The target is a Rieske domain-containing protein from Brevibacillus.

Target sequence: MEGQFRMEHLVCERSRLVERKPVFVNVEGMDVGVVLIKDQVHAVENSCPHAEGPVCLGDVSNRVRMKLDENKLNRGEYASPDEVNIVCPWHGLEFDIASGVCTADSRFKLHKLAAIERDGKIYISL

Starting minibinder: SIYYPIKTYKKDFSDDNADIRNQALKYIPHLAKEFGISEKELLRKMKEEWKDDIPAFMKKFLANQ

This is the structural model for those sequences.
Amino acid sequence: MEGQFRMEHLVCERSRLVERKPVFVNVEGMDVGVVLIKDQVHAVENSCPHAEGPVCLGDVSNRVRMKLDENKLNRGEYASPDEVNIVCPWHGLEFDIASGVCTADSRFKLHKLAAIERDGKIYISL
Amino acid sequence: SIYYPIKTYKKDFSDDNADIRNQALKYIPHLAKEFGISEKELLRKMKEEWKDDIPAFMKKFLANQ
């Protein structure tokens, strides 16, 4: 709500962002990855919740739909084919970029930050 | 195992964008710490694992160590 100070931190010109290639900025001591995916800007603390690995250096790929569970195990439902994952390069945990949630273990969640696009520039609000 | 991130980091060190390569390099000490080995030992394992397919960026870095 208006009436409280919010610090907006300039990241870069939007035109500098390349689809699925991160830009890294330091925001008040926090290492943040900023990535453009399907015309949407995402800002994520570059720290995997599992072991603090640089998750934003991981592969960005469309989520592969689960076909069948041969063991008839109950698994959570997967979202539509528009899902995009980022995969931590240390232990291979996969995170849905929209929700930040690890697909294999919902206890792990990326720290997502608000990304603001204004006048051709990208800002992060803590 | 340490060999999973060694395999995945090869991609980052091969990226055309120097910012990606340098960010990956920045986290080498942290990766070594996570797996309980020295930075020198990690670099040695990377060199051994990649053998004839060491990214050009890393060839330069390793030559200057």
């Amino acid at each position: 709500m208006e009436g409280q100070f919010r610090m907006e931190h300039l990241v870069c010109e939007r035109s500098r962002l390349v689809e699925r290639k991160p830009v890294f900025v330091n925001v008040e001591g926090m290492d943040v990855g900023v990535v453009l995916i399907k015309d949407q800007v995402h800002a994520v603390e570059n720290s995997c919740p599992h072991a603090e690995g640089p998750v934003c250096l991981g592969d960005v790929s469309n989520r592969v739909r689960m076909k069948l569970d041969e063991n008839k195990l109950n698994r959570g439902e997967y979202a539509s084919p528009d899902e995009v994952n980022i995969v931590c390069p240390w232990h291979g945990l996969e995170f849905d970029i929209a929700s930040g949630v690890c697909t294999a273990d919902s206890r792990f969640k990326l720290h997502k930050l608000a990304a603001i696009e204004r006048d051709g520039k990208i800002y992060i609000s803590l | 195992s340490i060999y999973y991130p060694i395999k995945t980091y090869k991609k980052d060190f091969s990226d055309d964008n120097a910012d990606i390569r340098n960010q990956a390099l920045k986290y080498i000490p942290h990766l070594a710490k996570e797996f309980g080995i020295s930075e020198k030992e990690l670099l040695r394992k990377m060199k051994e694992e990649w053998k004839d397919d060491i990214p050009a960026f890393m060839k330069k870095f390793l030559a200057n160590q």

Every structure and change in binding described here was predicted, not measured.

The first variant was Q23Y, in the binder's second helix, where Q23 lay against target F24 and L57 and hydrogen-bonded to target D31. It ranked worse than the starting sequence. Tyrosine kept these contacts and also pressed against D31, so a bulky ring may have been a poor neighbour for that carboxylate.

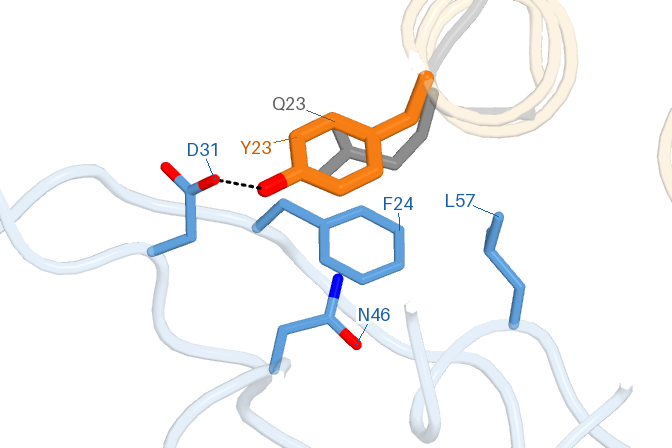
Q23Y beside target F24, D31, N46 and L57, with the old side chain gray, the new one orange and target residues blue. Only one of the repeated predictions is pictured each time, with dashes for its possible hydrogen bonds; some don't hold up in repeat predictions, and the text doesn't count them.

P5Y replaced a proline in the first helix that rested on target W90. This variant ranked far worse, and the binder could no longer be placed reliably on the target. Proline is compact and restricts the backbone, and either property may have mattered.

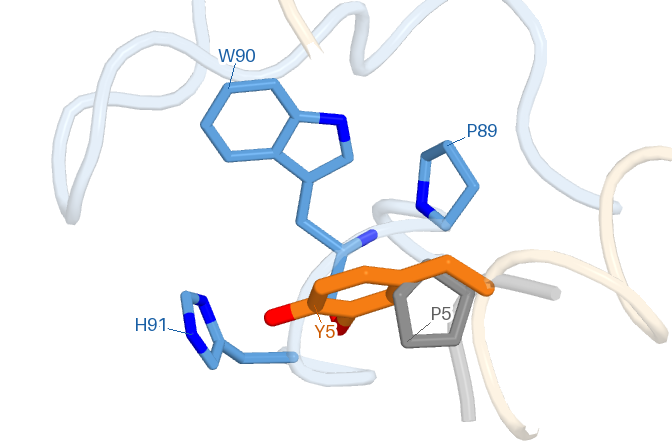
P5Y with target P89, W90 and H91.

P5M exchanged the same proline, next to target W90, for a flexible hydrophobic chain. It too ranked far worse, with no dependable binding geometry. Since methionine has no ring, the trouble was probably not specific to aromatic side chains.

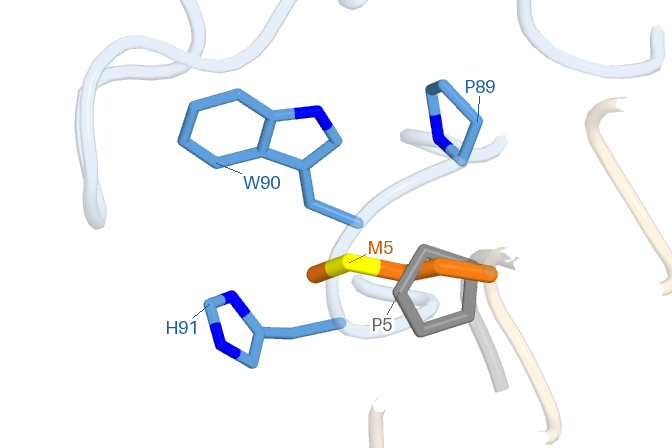
P5M with target P89, W90 and H91.

Q23N+E34M shortened the glutamine that met target F24, L57 and D31, and replaced a second-helix glutamate lying against target W90 and H91. The pair ranked worse. N23 kept its partners and added a hydrogen bond to target N46, while M34 touched the same residues as the glutamate. Elsewhere, binder Y9 reached target P54 and binder F35 left target H91. That loss may have contributed, but neither substitution could be blamed alone.

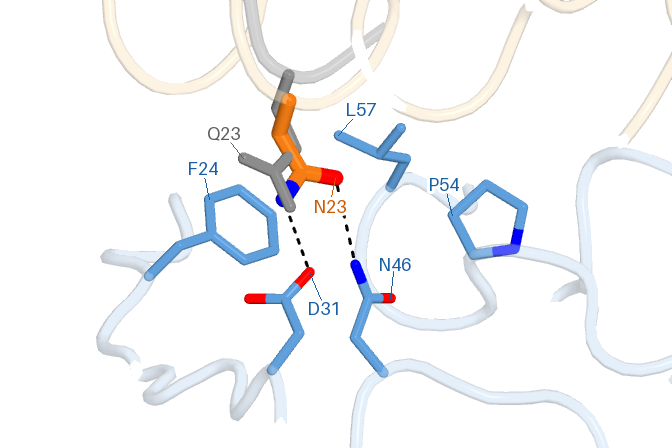
Q23N with target F24, D31, N46, P54 and L57.

P5W put the largest side chain where proline had touched target W90. The result ranked far worse, and its position on the target was uncertain. Tyrosine, methionine and tryptophan had now fared alike, suggesting that extra hydrophobic surface could not replace proline's size or shape.

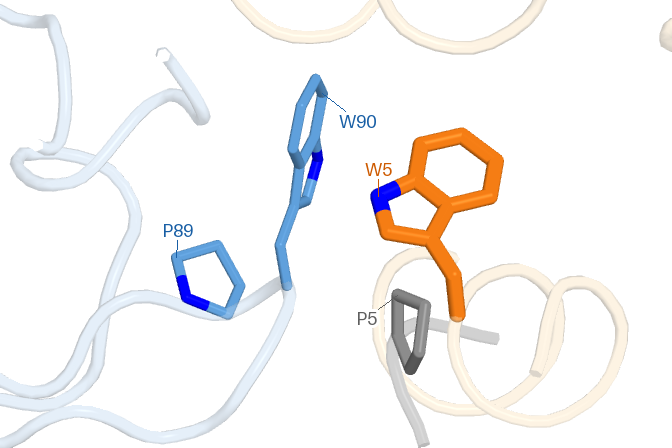
P5W with target P89 and W90.

Q23K placed a positive charge where glutamine had contacted target F24 and L57 and hydrogen-bonded to D31. It ranked better and became the parent sequence. Lysine stayed against F24 and L57 and formed a salt bridge with D31. Binder I20 also gained contact with F24 and L57, while binder K26 and Y27 gave up their bonds to D31. Lysine probably suited this site because its hydrocarbon stem could cover the hydrophobic patch while its charged tip met the acid.

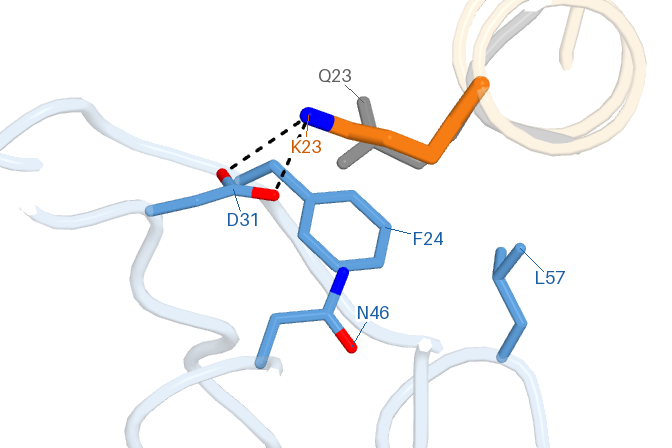
Q23K with target F24, D31, N46 and L57.

Y4H+E34Y altered both helices. Binder Y4 had covered target P89, W90, H91 and G92, and binder E34 had touched target A51, W90 and H91. This variant ranked far worse than the parent sequence. The binder sat differently: H4 made no lasting contact, and Y34 lay against target K21, P22 and F24, hydrogen-bonding to K21 and the backbone of P22. Losing Y4 may have removed an anchor, or the new tyrosine may have favored another site.

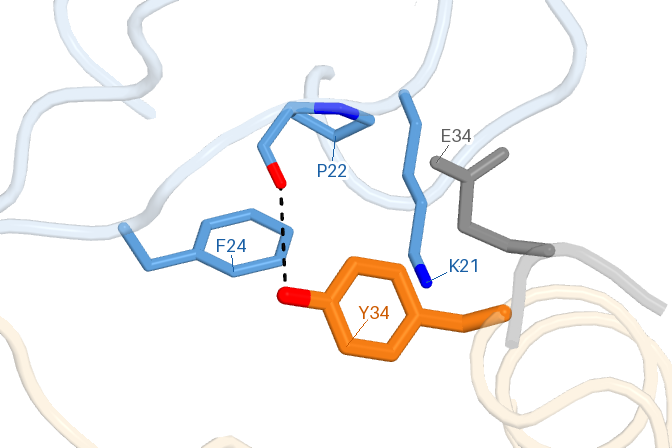
E34Y with target K21, P22 and F24, the old binder superimposed on the new pose.

Y9F+K23Y removed the hydroxyl from a first-helix tyrosine that touched target P54, P89 and W90 and hydrogen-bonded to W90. It also replaced the lysine paired with target D31. Together they ranked far worse. F9 touched target L57 and W90 without the hydrogen bond, and Y23 stayed on target F24 and L57 but traded the salt bridge for a hydrogen bond to target N46. Binder Y27 replaced binder H30 against W90, and binder I20 left L57. The lost polar interactions were plausible causes, though their effects could not be separated.

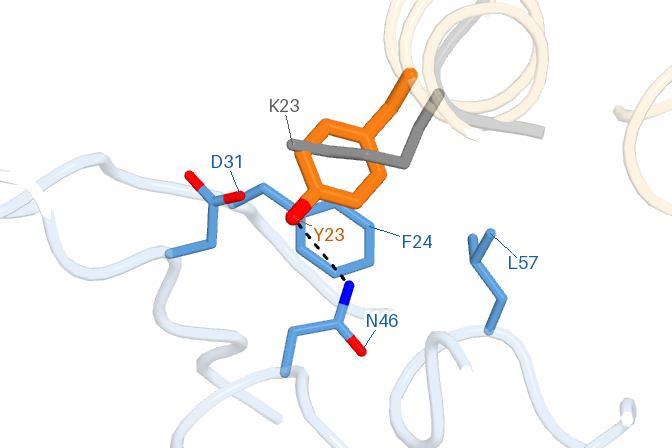
K23Y with target F24, D31, N46 and L57.

E34H changed only the glutamate beside target A51, W90 and H91, and ranked worse. Histidine kept those neighbours, but binder Y9 no longer packed against W90, nor binder I20 against target L57. The ring may have shifted the binder enough to loosen its fit elsewhere.

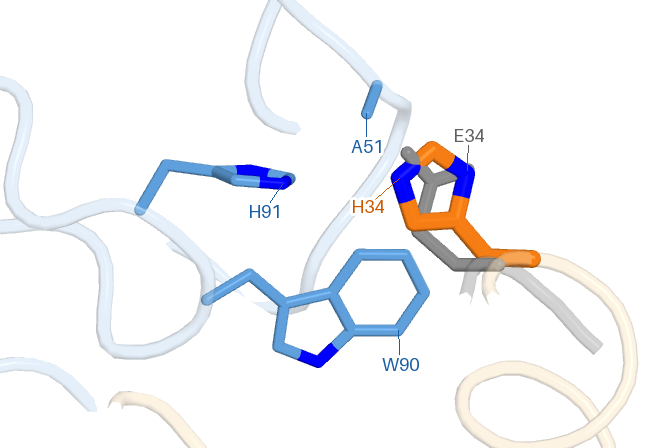
E34H with target A51, W90 and H91.

I37V trimmed a binder loop residue that had no persistent contact with the target. The ranking was essentially unchanged, and the parent sequence kept isoleucine. Valine also stayed clear of the interface, which probably explained the indifference.

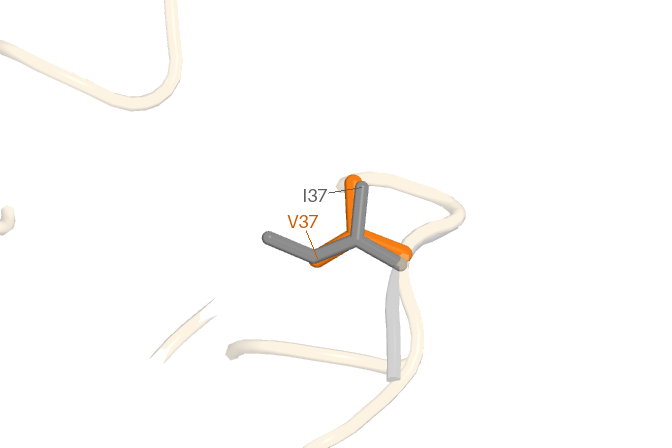
I37V, with no target residue near enough to draw.

A24K lengthened a second-helix alanine that only grazed target L57. It ranked far worse, and no reliable arrangement of the complex emerged. With no contacts to inspect, one possible reading was that the position had no room for a long, charged side chain.

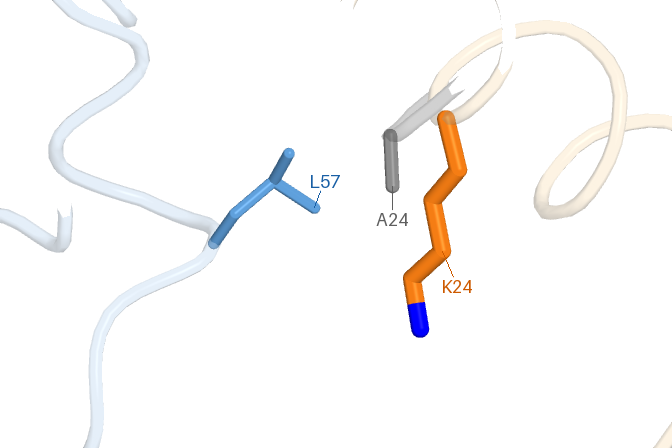
A24K with target L57, the variant superimposed on the earlier design's pose.

D12Y+N17D replaced a first-helix aspartate that touched target L57 and a loop asparagine with no stable target contact. The variant ranked better, and both substitutions entered the parent sequence. Y12 lay against target L57 and P89 and hydrogen-bonded to the L57 backbone, while D17 touched target K21. Binder T8 lost its hydrogen bond to the P89 backbone, and binder K11 stopped packing against target D59. A ring likely suited leucine and proline better than a carboxylate had, and an acid near K21 may also have helped, but neither was tested alone.

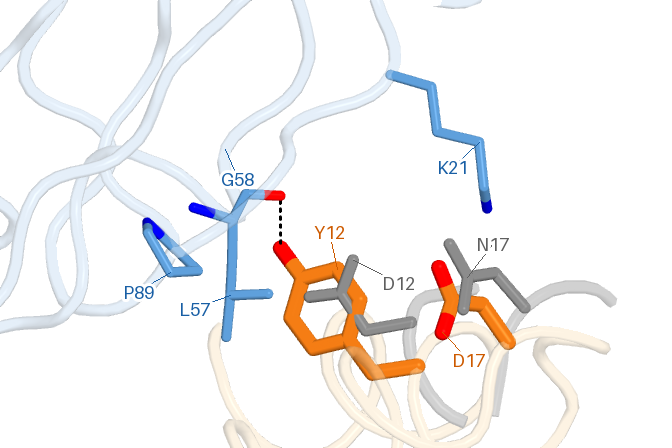
D12Y+N17D with target K21, L57, G58 and P89.

P5L+K23F put hydrophobic side chains in place of the proline on target W90 and the lysine spanning target F24, L57 and D31. It ranked far worse, leaving the binder without a trustworthy placement. Earlier variants made the loss of proline a sufficient explanation, although phenylalanine also could not form the salt bridge.

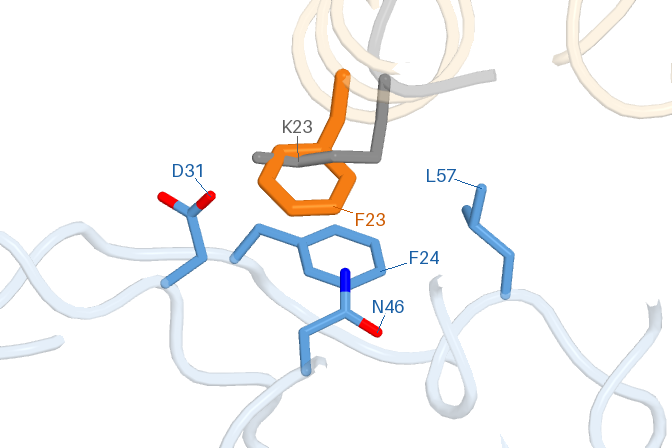
K23F with target F24, D31, N46 and L57.

T8R replaced a first-helix threonine that still rested on target P89. Arginine ranked better and was carried forward. It too touched only P89, so the contacts did not explain the gain. Longer-range attraction to target D59 was one possibility, and arginine's greater tendency to form helices was another.

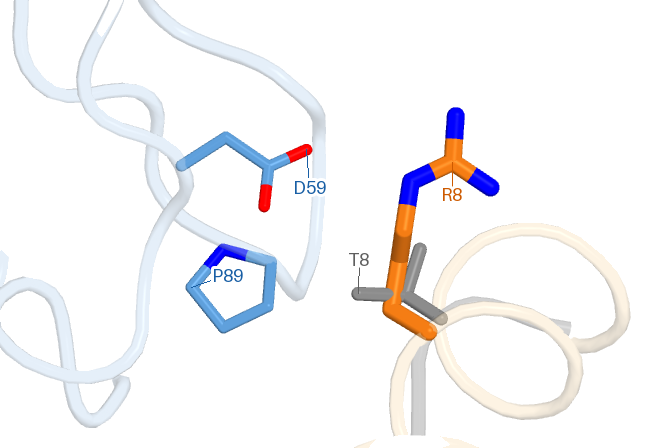
T8R with target D59 and P89.

Y12F removed the hydroxyl through which binder Y12 bonded to the backbone of target L57. It ranked about level with the parent sequence, which kept tyrosine. Phenylalanine still lay against target L57 and P89, suggesting that the ring's packing mattered more than the hydrogen bond.

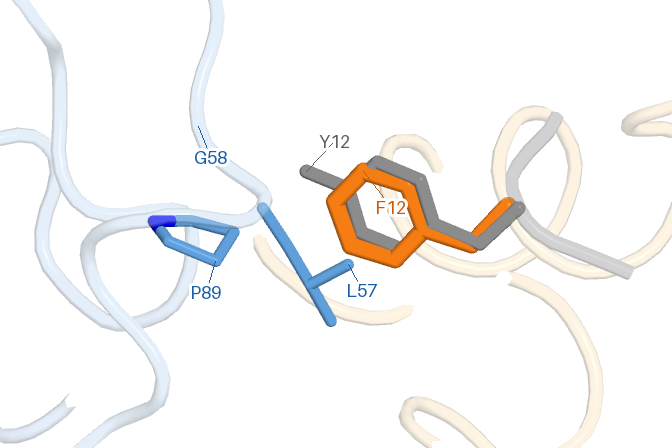
Y12F with target L57, G58 and P89.

K23T+L31V shortened the lysine bridged to target D31 and a second-helix leucine that leaned on target W90. This combination ranked worse. T23 still touched target F24 and L57, and V31 still touched W90, but the bridge to D31 was gone. Binder D17 gained a salt bridge to target K21, and binder D19 met F24 and hydrogen-bonded to its backbone. These gains apparently did not offset the lost charge pair or the cost of placing β-branched residues in a helix.

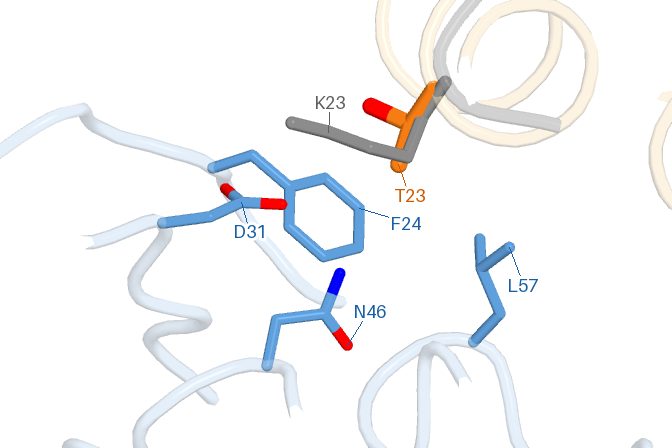
K23T with target F24, D31, N46 and L57.

The best design overall carried T8R+D12Y+N17D+Q23K. It ranked far better than the starting sequence, and its interface was predicted with confidence.

Final sequence: SIYYPIKRYKKYFSDDDADIRNKALKYIPHLAKEFGISEKELLRKMKEEWKDDIPAFMKKFLANQ

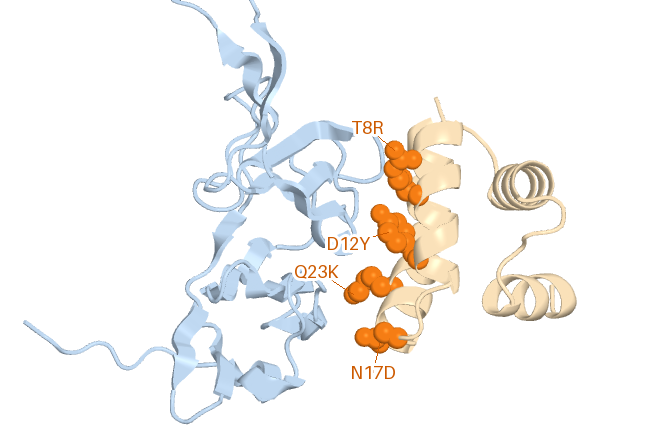
The whole final complex, with the target pale blue, the binder pale orange and side chains that differ from the start as orange spheres.

The predictions favor a binder that surrounds the target's P89, W90 and H91 loop, using Y4, P5, R8 and Y9 from its first helix and H30, L31, E34 and F35 from its second. Within that group, they prefer proline to larger residues at position 5, arginine to threonine at 8, and glutamate to histidine at 34. The tyrosines at 4 and 9 seem worth keeping, though each was changed only alongside another substitution.

Around target F24 and L57, the predictions favor hydrophobic cover bordered by complementary charges. Binder I20 supplies packing, lysine at 23 crosses the patch to target D31, and either tyrosine or phenylalanine at 12 spans target L57 and P89. In the modelled complex, binder K11 also pairs with target D59, and binder D15 with target K21. The changes to avoid are bulky residues at binder position 5, lysine in place of the small A24, and aromatic or short neutral side chains at 23.